Scientist: The target is an HMA domain-containing protein from Bacteroidota, with this sequence: MDILVFKTSVTQAQQVSKVKTLLTSIPAVIKWNFDLDDPDNILRVIADQLSPRQVESVLQTAGFSCQELDD

The starting antibody Fv is: VH: QVQLVQSGAEVKKPGASVKVSCKASGYTFKKHYIHWVRQAPGQGLEWMGRIKTSSGYTKYAPRLQDRVTMTRDTSTSTVYMELSSLRSEDTAVYYCARLPFARPLLDYWGQGTTVTVSS VL: DVVMTQSPLSLPVTLGQPASISCKSSQSLLDVYGNWNLNWFQQRPGQSPRRLIYEASNRLSGVPDRFSGSGSGTDFTLKISRVEAEDVGVYYCMQLLQGLITFGQGTRLEIK

Predicted starting complex, target first:
């Protein structure tokens, strides 16, 4: 069980709804949320053994930038 | 494994400030918020605010926003809460806590820091 | 912001009898997943708070089945079917939508 954290270009509730459909189709995804108050429009994903690259690809295919947060 | 270790008890006079630290270990510090919650003797839990440890962005309870400041140091995985213009009603146990947005992740609380404000 | 109101604030109970605690929020606690963001915490004397119930009705691991949560919208209830001595403490409802926390005032449960 792990949390994945991403910077995104998602800024509006309509866009969150589009991404919701895509994220819920990934079996390893347990929960997610967007923090749109954050200037980086943070996406958090709770998942069981999921590559961050898969999340990035899903959002990028939907037309949004998505990059795992650097340490 | 996951631990939140807070600084020791403080005794302060009215009008002073207090700064409580909370050192996190056992997890990726930048991936989680840290909340601060206080509890006056015999009273309920009062949320003070939270800090996003990745960016340092904060939200404070409106009742305290003029007096509270939260910061973090990512190099030491430590969060700080500073409360200024102390009053006797600020006498409380102050907790830091990692309270995730959803349930598969677990809650972790610091051990609490007693701050006593007396003249 | 969301206001969480508990009743009663003091709850003396005879051992072995049921207890019921009400929590009302000033606005709906529905999250983006269609679940109620309503949590119940227990704080035993001298201890840090412990979460008992999440999403209004789901017990966390290790929580006895005598604890149950229910409710929807703005009205929620925590029930203890048979109060035991170890249940003494203060119970809080709490919401955590978008990383912002609101606690109820607490309900002090005591054995009379």

Colleague: All the structures and binding effects here are computed predictions, not laboratory measurements.

Scientist: Numbering each chain sequentially, what's the binding outcome of VH Pro104Asn?

Colleague: A predicted reduction, so the starting design remains our baseline. This CDR-H3 proline rests against the target's Met1, Ile30 and Ile46. A polar amide probably suits that greasy patch poorly, and the loop may miss proline's rigidity. The asparagine's placement is too uncertain to say what it touches.

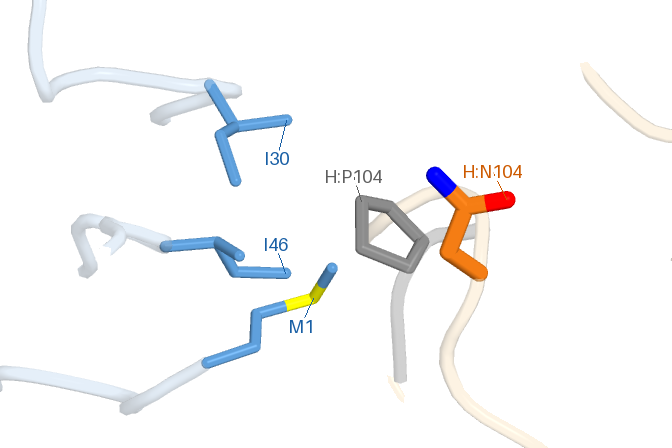
VH Pro104Asn beside target Met1, Ile30 and Ile46, with the old side chain gray, the new one orange and target residues blue. Here and below, any dashes link polar atoms that lie close in one sampled model; the discussion ignores those that don't recur across predictions.

Scientist: True or false: the VH Lys52Arg variant binds less tightly than the baseline.

Colleague: False; it's predicted to bind far more tightly, and becomes the baseline. In CDR-H2, lysine forms a salt bridge with target Asp38. Arginine keeps that, adds a bridge to Asp40 and lies against Ile42. Its broad guanidinium group seems well suited to spanning neighbouring carboxylates on this acidic loop.

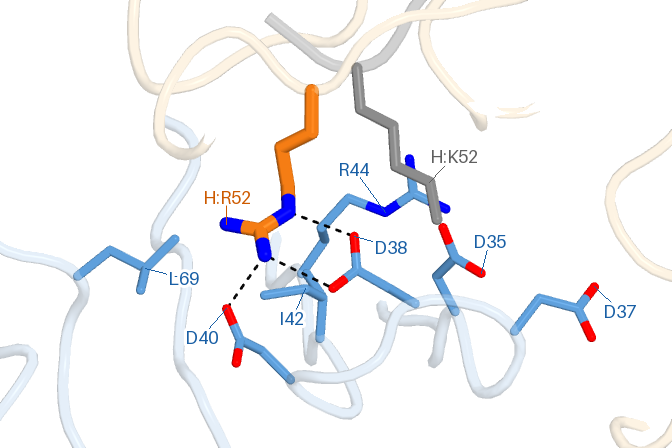
VH Lys52Arg with nearby target residues, including Asp38, Asp40 and Ile42.

Scientist: Give me a verdict on VH Pro100Tyr: tighter, looser or the same?

Colleague: Much looser in the model, so proline stays. It has no consistent target contact, whereas tyrosine reaches target Arg44. But next door in CDR-H3, VH Phe101 loses target Arg44 and Ile46, and VH Lys31 loses its salt bridge to target Asp2. Despite some new contacts elsewhere, the bulky ring may disturb a loop shape that proline supports.

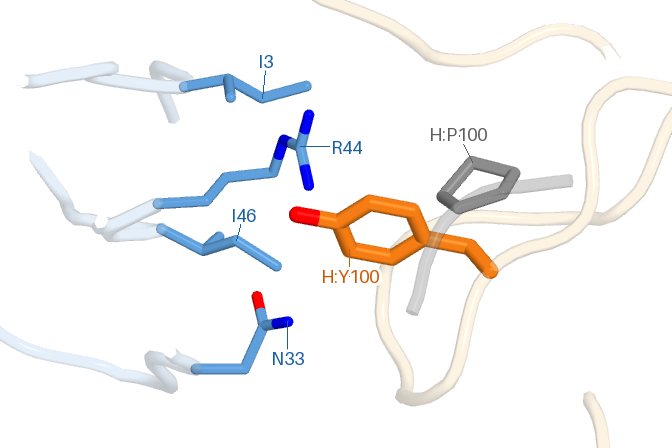
VH Pro100Tyr near target Ile3, Asn33, Arg44 and Ile46.

Scientist: If the VL Glu55Gln variant were built, would it beat the baseline?

Colleague: Probably not; it's expected to fall far short, and glutamate is kept. Glu55, in CDR-L2, forms a salt bridge with target Lys31. Glutamine makes no lasting contact, VH Phe101 also loses touch with that lysine, and the bridge to target Asp2 goes. Since glutamine is nearly the same size, the missing charge is the likely cause.

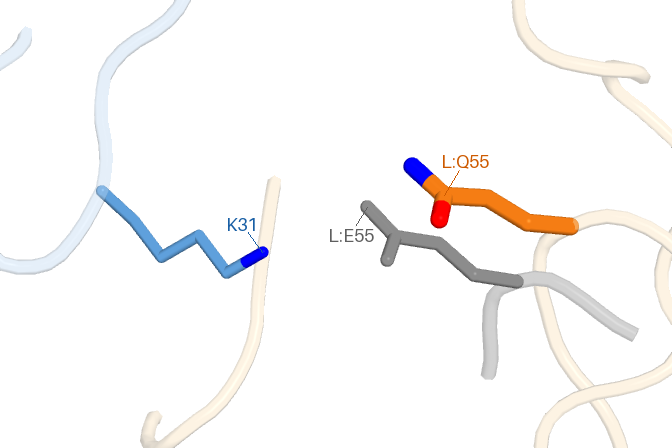
VL Glu55Gln and target Lys31.

Scientist: What's the verdict on VH Lys30Arg?

Colleague: Neutral. Predicted binding is about the same, so the baseline keeps lysine. This CDR-H1 residue only grazes target Asp70 and Asp71, while arginine settles against Asp71 and forms a salt bridge. That aspartate ends the target chain shown, where mobility and exposure to water may make an ion pair worth little.

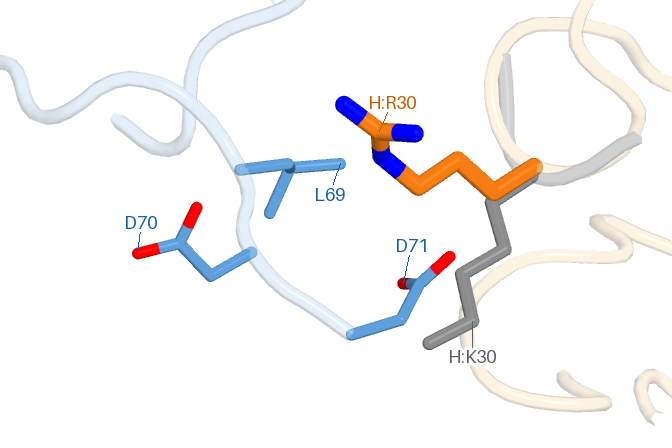
VH Lys30Arg beside target Leu69, Asp70 and Asp71.

Scientist: In the computational model, does VL Glu55Tyr tighten or loosen the complex?

Colleague: It loosens the modelled complex, so glutamate stays again. Tyrosine just brushes target Lys31, and the salt bridge disappears. A new hydrogen bond from VL Tyr33 to the backbone of target Trp32 apparently can't compensate. Both uncharged replacements suggest that this position needs a negative charge.

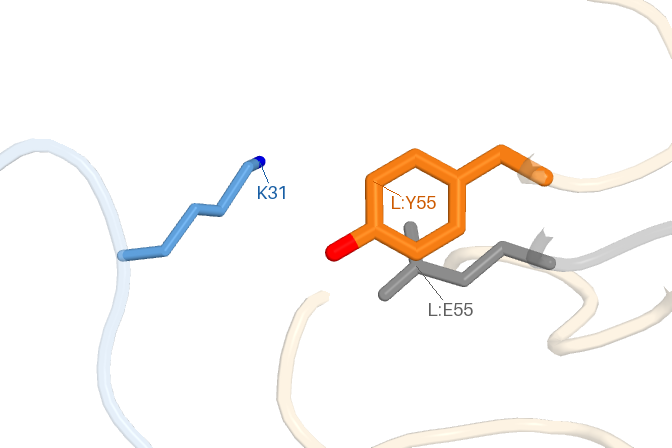
VL Glu55Tyr and target Lys31.

Scientist: What's the outcome for binding with VH Arg52Val?

Colleague: A computed reduction, and arginine is retained. Valine hardly reaches target Asp38, giving up the salt bridges to Asp38 and Asp40 along with the Ile42 contact. It presumably has neither the length nor the charge to engage this loop.

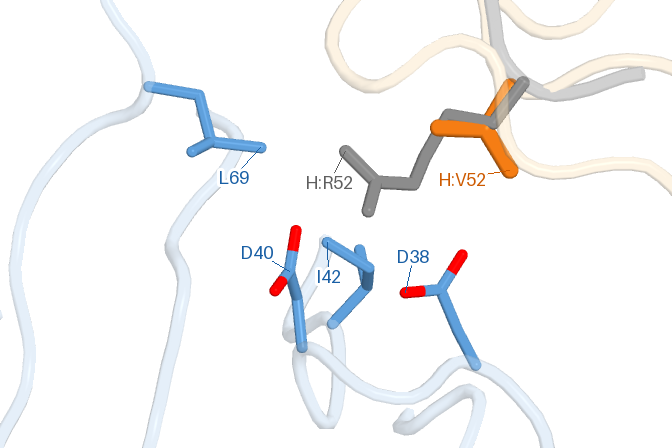
VH Arg52Val near target Asp38, Asp40, Ile42 and Leu69.

Scientist: True or false: VL Tyr33Asn binds less tightly than the baseline does.

Colleague: False; predicted binding is tighter, and this is the new baseline. In CDR-L1, tyrosine lies against target Trp32 and Asn33 and hydrogen-bonds to the backbone of Phe34. Asparagine preserves that bond while its packing shifts to target Asn33 and Phe34. VL Val32 also gains target Ala13 and Leu36, and VH His32 gains target Ile3. The smaller side chain may let the loop sit more snugly along the target's strand.

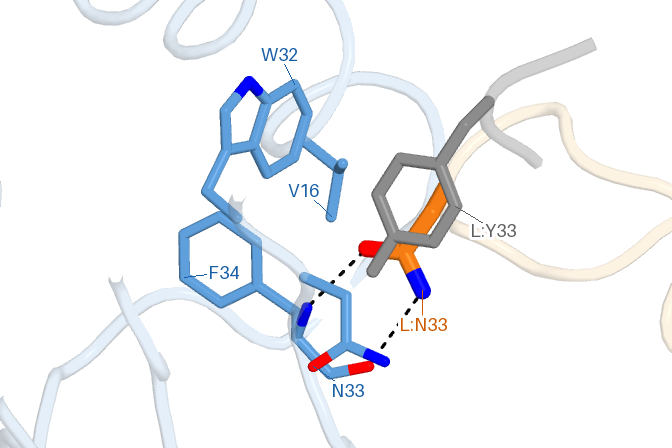
VL Tyr33Asn with target Val16, Trp32, Asn33 and Phe34.

Scientist: Your verdict on VH Ser54Tyr: tighter, looser or the same?

Colleague: About the same, by prediction, so serine stays. This CDR-H2 serine skims target Leu69, and tyrosine makes fuller contact with it. A ring against a leucine is chemically reasonable, and the contacts don't explain why it brings no benefit.

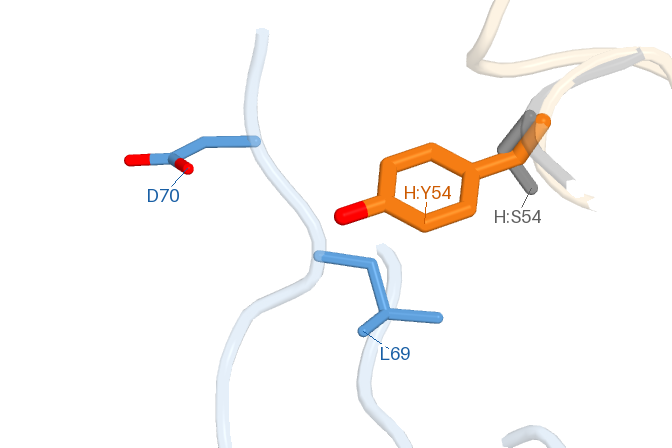
VH Ser54Tyr beside target Leu69 and Asp70.

Scientist: Assuming VH Pro104Leu were built, would it outdo the baseline?

Colleague: Probably not; its computed binding is far weaker, and proline is kept. In this baseline, proline touches target Met1 and Ile46. Leucine touches Met1 and Ile30 instead, and VH Lys31 loses its bridge to target Asp2. With polar and hydrophobic replacements both falling short, I'd infer that proline's compact ring or backbone constraint matters.

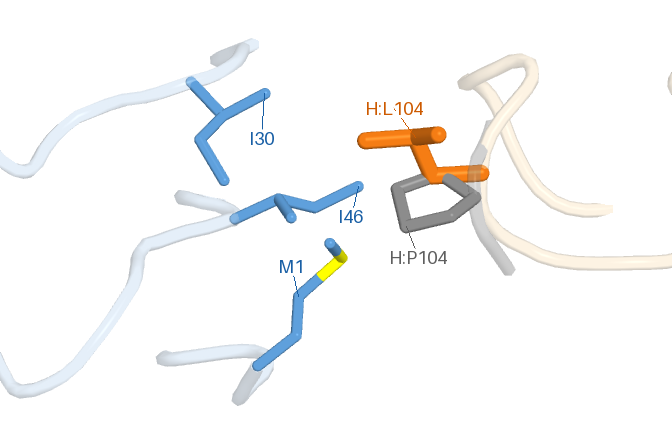
VH Pro104Leu near target Met1, Ile30 and Ile46.

Scientist: What's the verdict on VL Gly99Lys?

Colleague: Neutral, with modelled binding essentially unchanged, so glycine remains. Either residue hydrogen-bonds to target Asp37 through the CDR-L3 backbone. Lysine also leans against that aspartate, without forming a salt bridge, while VL Gln98 loses its own backbone bond to it. The gain and loss may cancel.

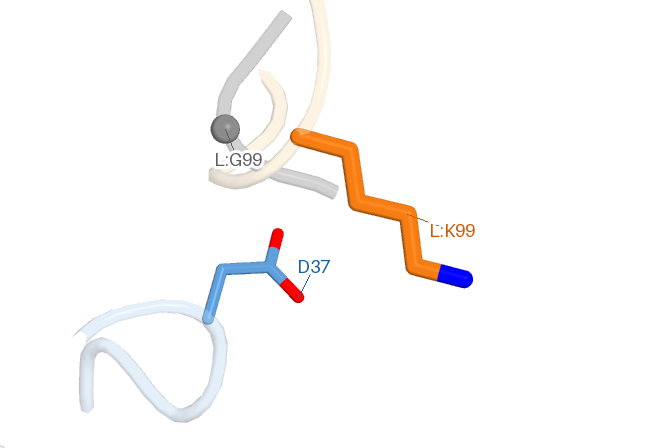
VL Gly99Lys and target Asp37.

Scientist: Does VL Asn33Ser tighten or loosen the modelled complex?

Colleague: It's predicted to loosen it, so asparagine stays. Serine still bonds to the backbone of target Phe34, but sits against target Trp32 and Asn33, as tyrosine does. Smallness alone therefore seems insufficient. Of these residues, only asparagine also packs against Phe34, which may account for its advantage.

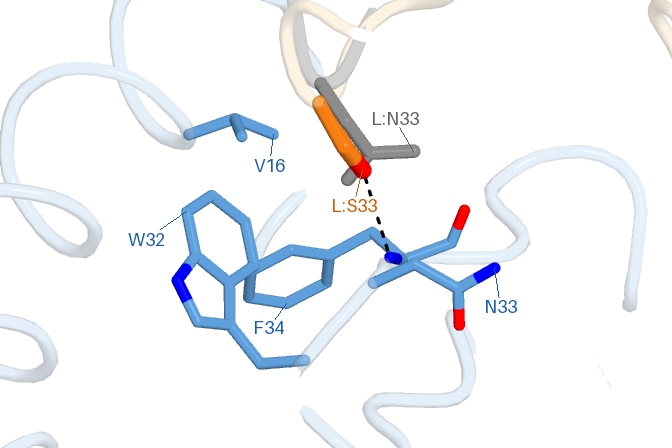
VL Asn33Ser with target Val16, Trp32, Asn33 and Phe34.

Scientist: What's the binding outcome of VH Phe101His?

Colleague: A large predicted reduction, leaving the baseline as it is. Phenylalanine nestles among the target's strand residues Ile3, Lys31, Trp32, Asn33, Arg44 and Ile46. Of those, histidine retains only Asn33, and VH Leu105 also comes away from target Ile3. A smaller, more polar ring probably can't cover the isoleucines and the hydrocarbon stems of lysine and arginine as well.

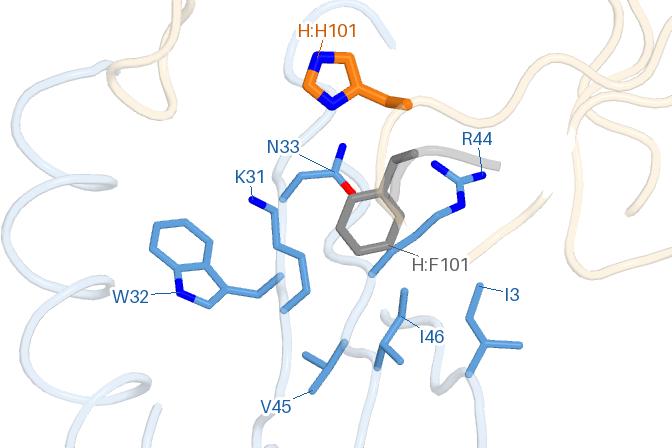
VH Phe101His amid target residues including Ile3, Lys31, Asn33, Arg44 and Ile46.

Scientist: True or false: VH Phe101Val binds less tightly than the baseline.

Colleague: True, far less tightly in the prediction, so phenylalanine stays. Valine likewise holds on to just target Asn33. As with histidine, VH Lys31 loses target Asp2 and VL Asn33 loses its packing against target Phe34. Being hydrophobic doesn't appear to be enough; this site seems to need the phenyl ring's breadth too.

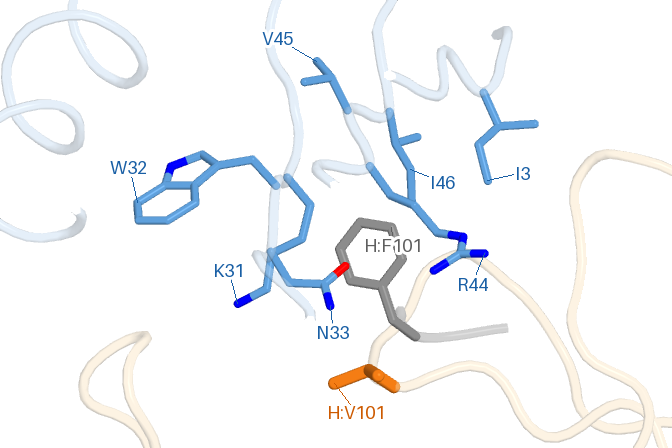
VH Phe101Val amid target residues including Ile3, Lys31, Asn33, Arg44 and Ile46.

Scientist: Give me a verdict on VL Ile101Gly: tighter, looser or the same?

Colleague: Tighter, as modelled, and it becomes the baseline. Neither residue at this CDR-L3 position makes a stable target contact, so the effect looks indirect. VH Arg50 gains a salt bridge to target Asp37, while VL Gln98 and Gly99 lose their backbone bonds to it and VH Pro104 loses target Ile46. Glycine may give the loop room to rearrange in favour of that ion pair, though the contacts alone don't establish why the trade pays.

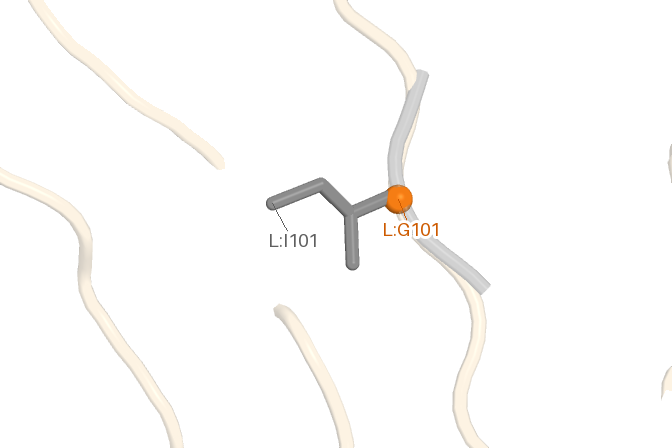
VL Ile101Gly, with no target residue near enough to be drawn.

Scientist: If VH Lys30Arg were built on this baseline, would it bind better?

Colleague: Probably not; they're expected to be even, so lysine is kept. Here lysine touches target Asp71 and hydrogen-bonds to its backbone. Arginine bonds to the backbones of target Leu69 and Asp70 and forms a salt bridge with Asp71. Again, extra contacts with this tail bring no clear predicted gain.

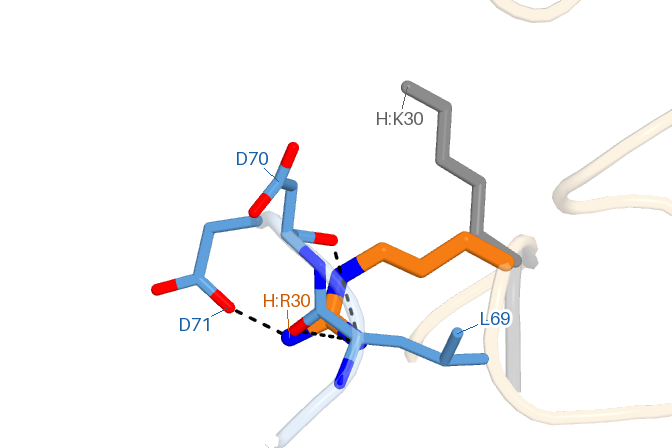
VH Lys30Arg alongside target Leu69, Asp70 and Asp71.

Scientist: Which variant ranks best overall?

Colleague: The one combining VH Lys52Arg with VL Tyr33Asn/Ile101Gly. It's predicted to bind far better than the start, and its interface is modelled with confidence. Its sequence is: VH: QVQLVQSGAEVKKPGASVKVSCKASGYTFKKHYIHWVRQAPGQGLEWMGRIRTSSGYTKYAPRLQDRVTMTRDTSTSTVYMELSSLRSEDTAVYYCARLPFARPLLDYWGQGTTVTVSS VL: DVVMTQSPLSLPVTLGQPASISCKSSQSLLDVNGNWNLNWFQQRPGQSPRRLIYEASNRLSGVPDRFSGSGSGTDFTLKISRVEAEDVGVYYCMQLLQGLGTFGQGTRLEIK

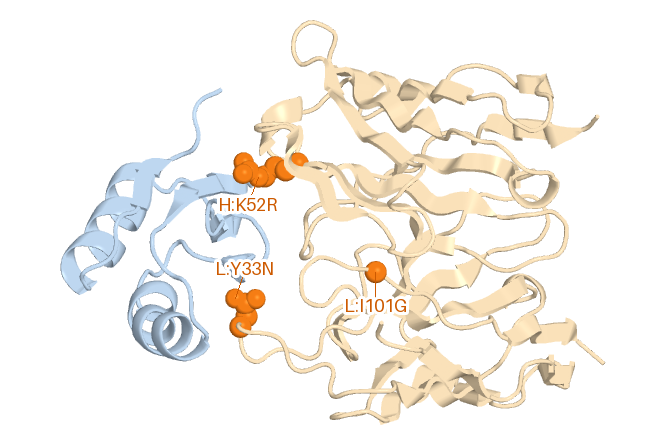
The whole final complex, with the target pale blue, the binder pale orange and the substitutions VH Lys52Arg and VL Tyr33Asn/Ile101Gly as orange spheres.

Scientist: So what does this target want from a binder?

Colleague: The predictions favour a hydrophobic centre flanked by matched charges. At the centre, VH Phe101 spreads across the target's strands, with VH Leu105 against target Ile3 and Ile46, and prolines at VH 100 and 104 probably holding the loop's shape. The target's acidic stretch suits arginines: VH Arg52 for Asp38 and Asp40, and VH Arg50 for Asp35 and Asp37. VH Lys31 pairs with target Asp2, while the target's own Lys31 calls for glutamate at VL 55. Asparagine is preferred at VL 33, beside target Phe34, and glycine at VL 101, away from direct contact.

The predictions argue against shrinking VH Phe101, replacing either proline, or removing the charge at VH 52 or VL 55. They show no clear reward for added contacts at VH 30, VH 54 or VL 99, so they favour judging a substitution by what happens across the whole interface.